Side-chain replacements in a minibinder against a bacterial DUF3143 protein

The site on this bacterial DUF3143 domain-containing protein posed a problem of mixed chemistry. A binder had to cover valine, leucine and tyrosine side chains while accommodating the acidic and polar groups beside them, which are costly to bury without a partner.

Target sequence: MTLPSSDTPLYNHALPAIEQWLEDQGCEQDRTELHCWRVERPSWNAELVLDVDHVSVRYINAEGGVQDVQRSFKYSLSRRDIEEAIFSGP

Starting design, a 94-residue minibinder: SERERRKRRLRYLVLREIMSYFEDLRPELTEEEYDEFKRRVFEEFERRIGPVLEAYENSEDIFSEEAEEELLRAVKEKLDEKYEEFLEELEARR

In silico complex, binder last:
Amino acid sequence: MTLPSSDTPLYNHALPAIEQWLEDQGCEQDRTELHCWRVERPSWNAELVLDVDHVSVRYINAEGGVQDVQRSFKYSLSRRDIEEAIFSGP
Amino acid sequence: SERERRKRRLRYLVLREIMSYFEDLRPELTEEEYDEFKRRVFEEFERRIGPVLEAYENSEDIFSEEAEEELLRAVKEKLDEKYEEFLEELEARR
Repeated sequence: MTLPSSDTPLYNHALPAIEQWLEDQGCEQDRTELHCWRVERPSWNAELVLDVDHVSVRYINAEGGVQDVQRSFKYSLSRRDIEEAIFSGP
Repeated sequence: SERERRKRRLRYLVLREIMSYFEDLRPELTEEEYDEFKRRVFEEFERRIGPVLEAYENSEDIFSEEAEEELLRAVKEKLDEKYEEFLEELEARR
């Protein structure tokens, strides 16, 4: 499967293409809650949720275990912008 | 909570419905028209589709399969309305 150009809005991707992109980034889909995804990186962990018009990311224990950091990105942003925003970490 | 988890699931089903709607329209439109329609759906999401989703999420019967079916039908009706408006605009450009 060839993904659309990374300069196009995320909503220009079919849902399987979005899911493939997340897998390519090292995310794992929840086996039961198919809209929920997890990613582990050397210095941070996050949960991602595919909502209707945006993706939410929650960085677990980012503030020294006191509170998680949460951000949201509209699918109108390009895949590249969303990728850089999420996977650069909190 | 179980209710918040259900809301997230409903939102995911709506996302799938919207994306399926787009794929069904692909052969009906030029690439430029297709991209423009998708942009309009998402730019006007909160105004056109958001209220439908909110009404169903706040109902007492959020957990039934009938509620899911009604929500998806209502979303499709809004998409059909938006597509009809889009076609009228395209015709007016001629």

Every verdict on binding came from a predicted interface, with structures and outcomes alike computed rather than measured. Each variant was made from the working design, the best so far, and its replacements were carried forward only where stated. Replacements always refer to the binder.

1. Y12H/L15F changed helix 1, where Y12 had touched target L15, L34 and H35 and hydrogen-bonded to target E19, and binder L15 had rested on target V52. Predicted binding improved, and this became the working design. H12 met target H35 and L50, hydrogen-bonding to the L50 backbone, while F15 reached target V52 and Y75. Binder L53 also gained target V52, although binder R5 and R8 lost their contacts. Either the broader ring at 15 or the new hydrogen bond could have helped.

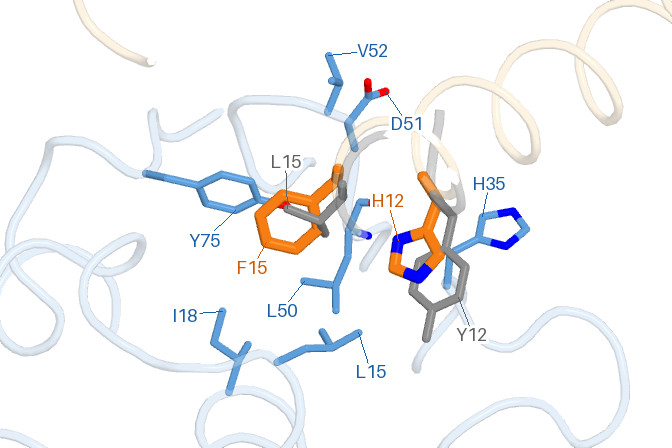
Y12H/L15F near target L15, H35, L50, V52 and Y75, with old side chains gray, new ones orange and target residues blue. Only one of the repeated predictions is pictured each time, with dashes for its possible hydrogen bonds; some don't hold up in repeat predictions, and the text doesn't count them.

2. V14F/F15Y replaced two residues that lay against target V52, with F15 also touching target Y75. In short, binding was likely much worse. No reliable pose emerged. A ring at 14 may have crowded the interface, or the hydroxyl at 15 may have lacked a partner.

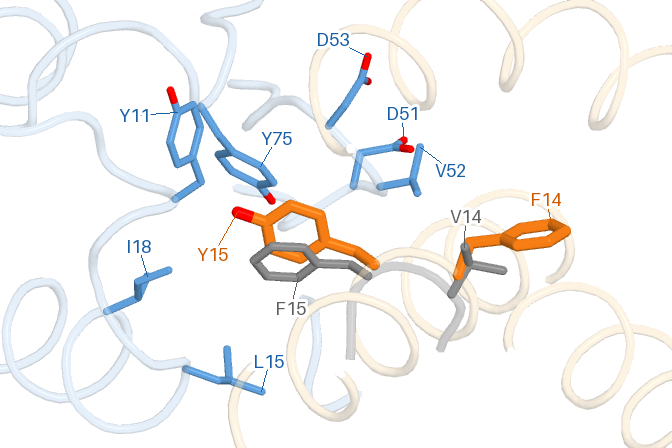
V14F/F15Y laid onto the earlier design's pose, near target Y11, L15, V52 and Y75.

3. V14L lengthened the small side chain resting on target V52. Introducing it brought a steep decline in predicted binding. The binder could not be placed with confidence, suggesting that this position had little room for even one more carbon.

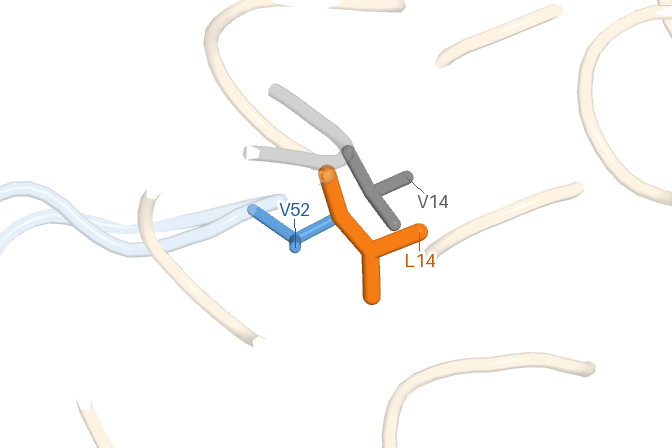
V14L beside target V52.

4. H12Y/K38I replaced the histidine on target H35 and L50, and a helix 2 lysine that touched target Y11 and hydrogen-bonded to target N12. The pair had essentially no effect on modelled binding and was not kept. Y12 met target L34 and H35, I38 stayed on target Y11, and binder D35 took up a hydrogen bond to target N12. Binder F15 gained target L15, while binder E46 lost its salt bridge to target K74, so gains and losses may have cancelled.

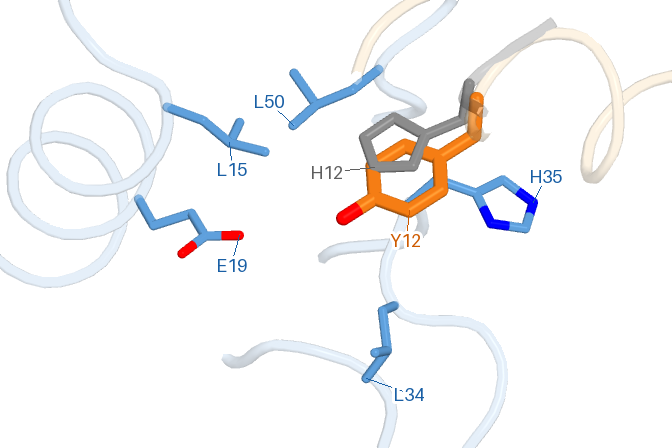
H12Y with target L15, E19, L34, H35 and L50.

5. F42L/L53I altered helix 2, where F42 had spanned target Y11, D53 and Y75, and L53 had touched target V52. The computed verdict was a large loss. L42 reached only target Y11, I53 made no lasting contact, and the salt bridge from binder E46 to target K74 disappeared. New contacts elsewhere apparently could not make up for the thinner packing.

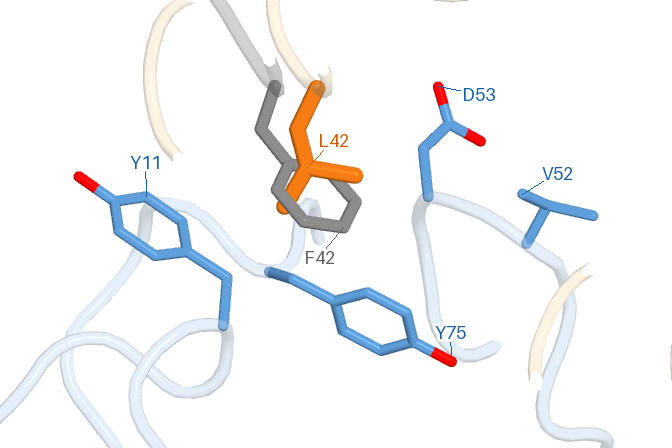
F42L with target Y11, V52, D53 and Y75.

6. M19G/D35E removed the methionine lying on target Y11 and lengthened an aspartate that grazed target N12. Predicted binding suffered badly, and no dependable pose was found. Glycine offers no side chain for packing and tends to loosen a helix, a plausible cause, though its effect was not separated from that of D35E.

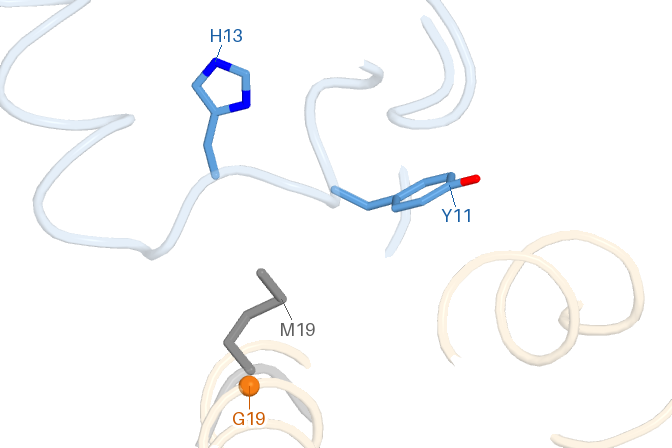
M19G with target Y11 and H13.

7. F15W/L53R enlarged the ring on target V52 and Y75 and put a charge in place of a leucine on target V52. The short version was likely much weaker binding. The model gave no trustworthy placement. Excess bulk at 15 and a charge beside a nonpolar patch were both possible reasons.

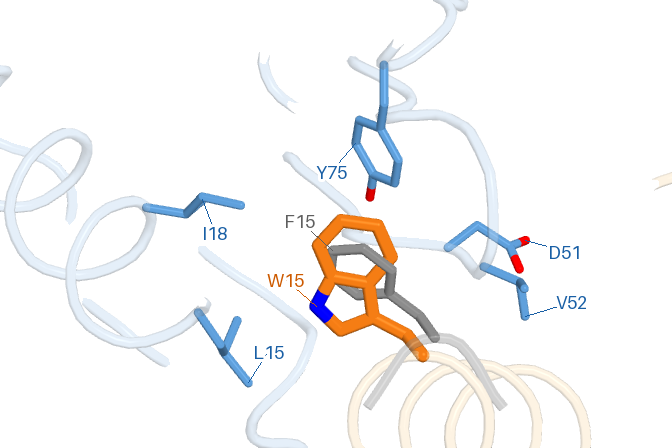
F15W with target L15, I18, D51, V52 and Y75.

8. F45L trimmed a helix 2 residue that had contacted target V52 and D53. With it came an improvement in predicted binding, and it entered the working design. L45 kept target V52 but no longer touched D53. The smaller side chain may have preserved the useful nonpolar contact while leaving the carboxylate better exposed to water.

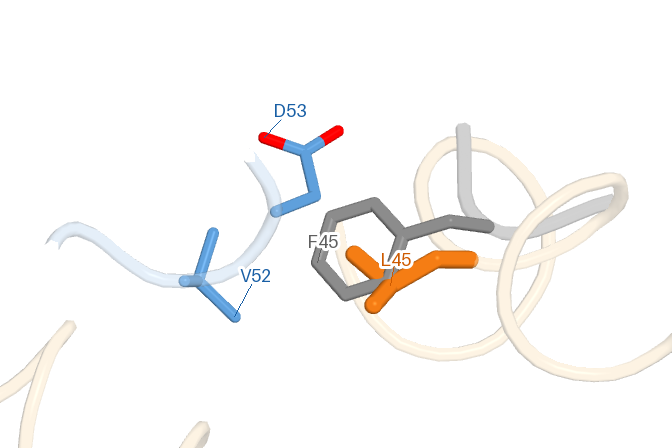
F45L with target V52 and D53.

9. V14Y/R39M replaced the valine on target V52 and an arginine that only brushed target Y11. Against this target, the pair was predicted to be strongly unfavorable. No convincing pose remained, as with both earlier enlargements at 14. Crowding was again the likely explanation, although R39M could have contributed.

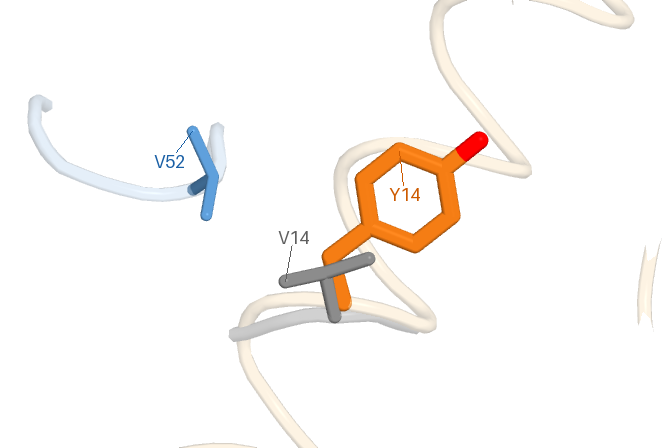
V14Y beside target V52.

10. M19R put a charged side chain where methionine had covered target Y11. The predicted result was a heavy loss. R19 still touched that tyrosine and hydrogen-bonded to the backbone of target Y11 and H13. However, binder H12 lost its packing on target L50, binder F42 left target D53, and binder R16 lost a salt bridge to target E19. Accommodating arginine seemed to disturb the wider interface.

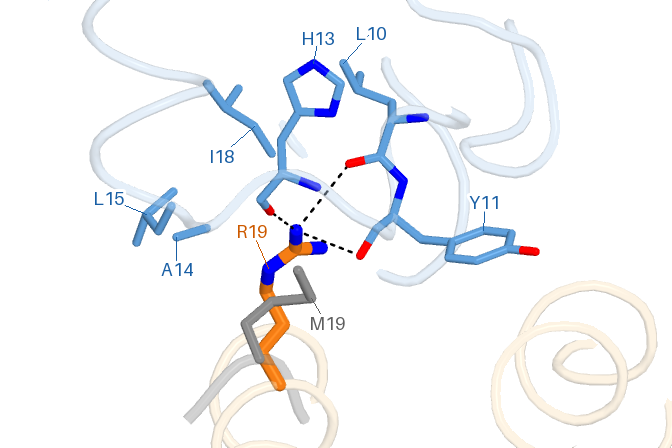
M19R with target L10, Y11, H13, A14, L15 and I18.

11. F42Y added a hydroxyl to the ring lying across target Y11, D53 and Y75. Modelled binding suffered. Y42 kept those neighbors and hydrogen-bonded to the backbone of target V52, but packing was lost between binder M19 and target Y11, and between binder K38 and target N12. Making room for the hydroxyl may have cost more than the bond returned.

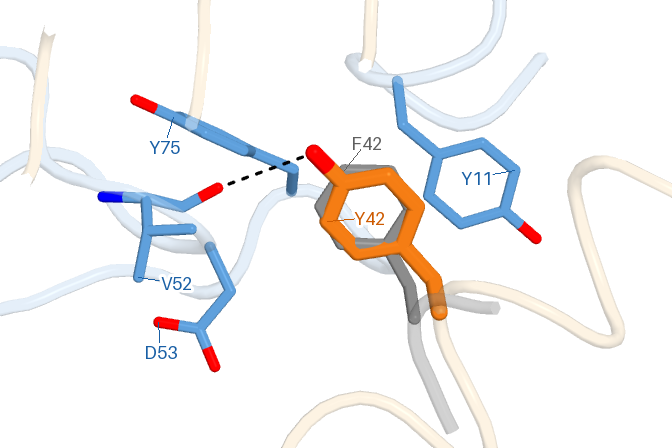
F42Y with target Y11, V52, D53 and Y75.

12. R39L exchanged the arginine at the fringe of target Y11 for leucine. In brief, binding was likely worse. L39 settled against target Y11, while binder K38 lost its packing on target N12. The added nonpolar contact brought no net benefit, and the contacts did not clearly explain why.

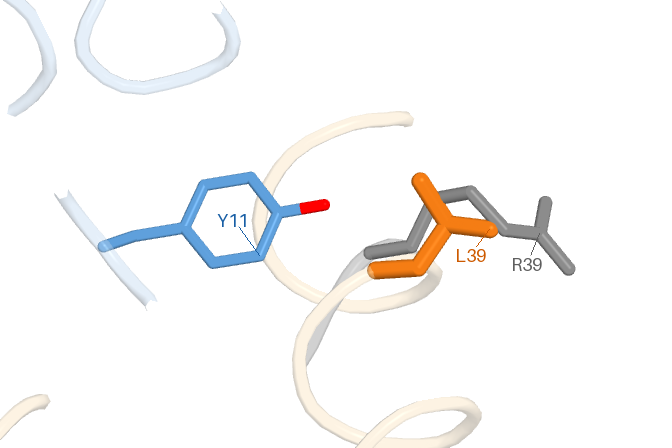
R39L beside target Y11.

13. R9Q/F15M replaced an arginine on target H35 and the ring that now touched target L15, V52 and Y75. Introducing them produced a sharp decline in computed binding. Q9 scarcely reached target H35, and M15 met target L15, D51 and V52 but not Y75. Binder R16 also lost its salt bridge, M19 its contact with target Y11, and K38 its hydrogen bond to target N12. Losing the ring may have shifted the binder, though R9Q was not ruled out.

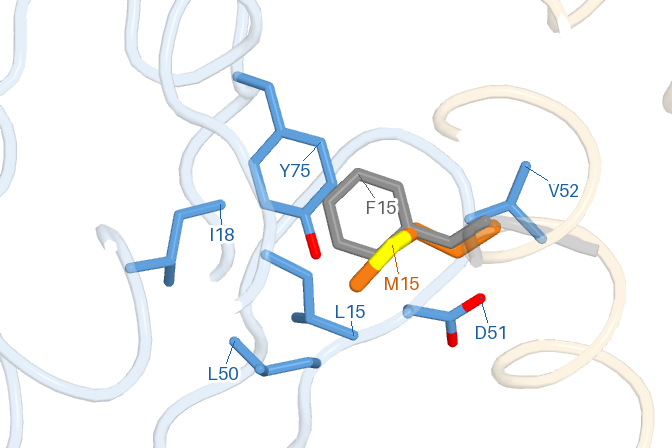
F15M with target L15, I18, L50, D51, V52 and Y75.

14. F15K/E23L changed the same ring on target L15, V52 and Y75, along with a glutamate that skimmed target A14. The prediction was highly unfavorable, with no well-defined pose. Burying a lysine charge among largely nonpolar residues was the more obvious suspect, but the two replacements were not separated.

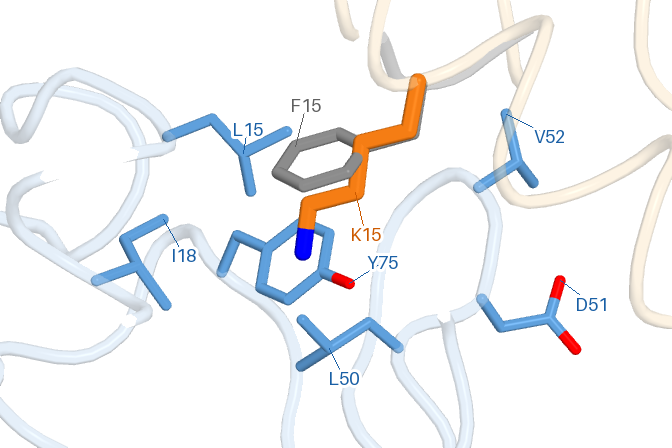
F15K laid onto the earlier design's pose, near target L15, I18, L50, D51, V52 and Y75.

15. M19S placed a short polar residue where methionine had met target Y11. The computed verdict was a large loss, and the binder's placement became uncertain. Together with the glycine and arginine variants, this suggested that position 19 needed both reach and nonpolar character.

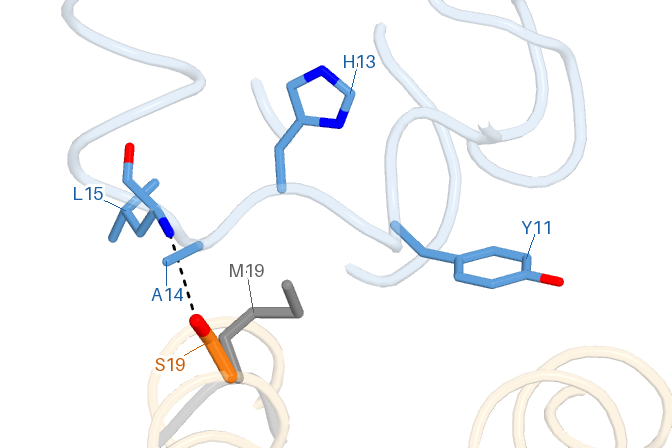
M19S with target Y11, H13, A14 and L15.

16. H12Y/K38N replaced the histidine on target H35 and L50, and the lysine on target Y11 and N12. Predicted binding improved, and both replacements joined the working design. Y12 gave up the backbone hydrogen bond but covered target L34, H35 and L50, while N38 touched target Y11 and hydrogen-bonded to target N12. Binder R11, F15 and E23 gained packing on target V52, L50 and A14, respectively, although binder R16 lost its salt bridge. A closer overall fit seemed likely. Variant 4 had differed at both 38 and 45, so N38 could not take sole credit.

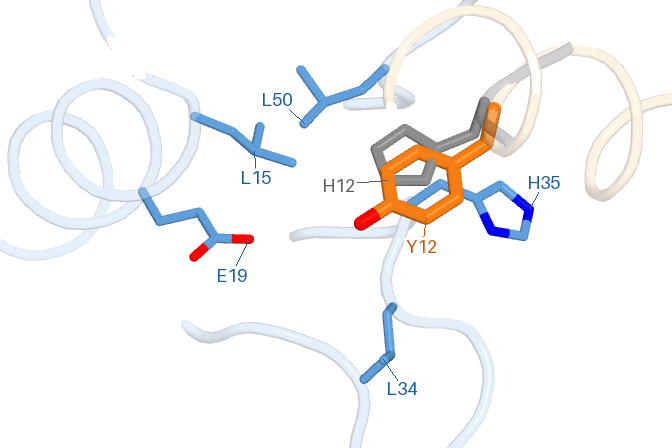
H12Y with target L15, E19, L34, H35 and L50.

17. R11K changed an arginine that lay along target D51 and V52 and formed a salt bridge with D51. Put briefly, binding was expected to be far worse. K11 kept both neighbors but lost the salt bridge. Positive charge alone was apparently insufficient without the reach and hydrogen-bonding geometry of the guanidinium group.

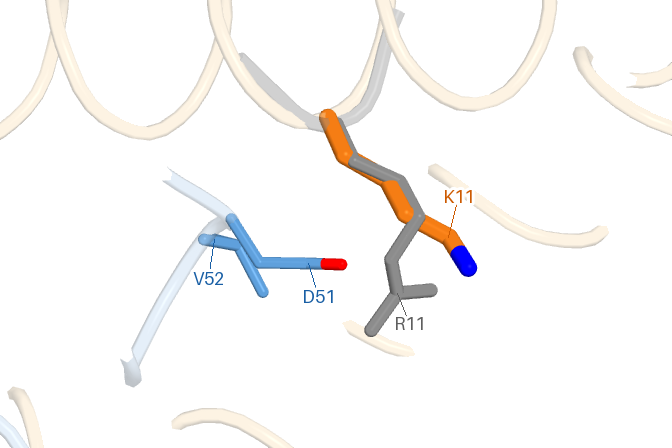
R11K with target D51 and V52.

18. R9Y replaced an arginine that by now only grazed target H35. It brought no appreciable shift in predicted binding and was not kept. Y9 rested against target H35, but this probably peripheral contact seemed to add little.

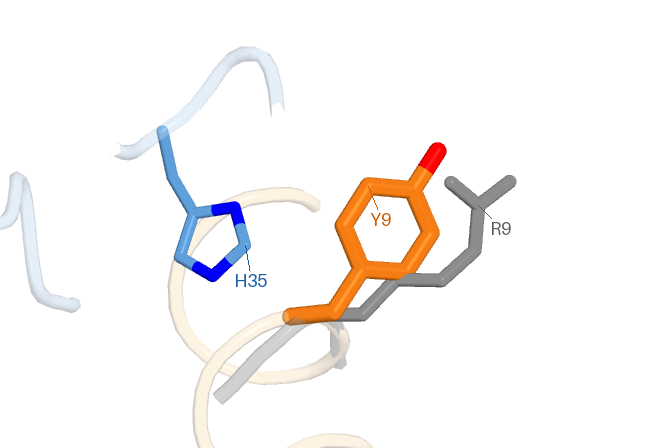
R9Y beside target H35.

The best design overall was variant 16, with a confidently modelled interface and far better predicted binding than the start. It carried L15F/K38N/F45L, position 12 having returned to its original tyrosine.

Final sequence: SERERRKRRLRYLVFREIMSYFEDLRPELTEEEYDEFNRRVFEELERRIGPVLEAYENSEDIFSEEAEEELLRAVKEKLDEKYEEFLEELEARR

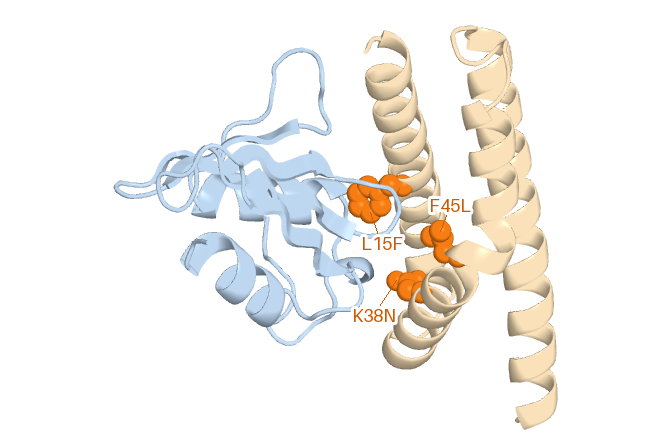
The whole final complex, with the target pale blue, the binder pale orange and side chains that differ from the start as orange spheres.

The predictions favored a binder that enclosed target V52 in closely sized nonpolar side chains: a small valine at 14, leucine rather than phenylalanine at 45, and a phenylalanine at 15 that also reached target L15, L50 and Y75. Target Y11 was best covered by methionine at 19 and phenylalanine at 42. Around this core, they favored arginine at 11 for the salt bridge to target D51, and the combination of tyrosine at 12 against target H35 with asparagine at 38 hydrogen-bonded to target N12.

They disfavored larger residues at 14, small or charged ones at 19, lysine at 11, leucine at 39 and a hydroxyl at 42. Every variant that gave up F15 also fared far worse, although each carried a second replacement. An extra hydrogen bond or nonpolar contact was no guarantee of better predicted binding, particularly when existing contacts were lost along with it.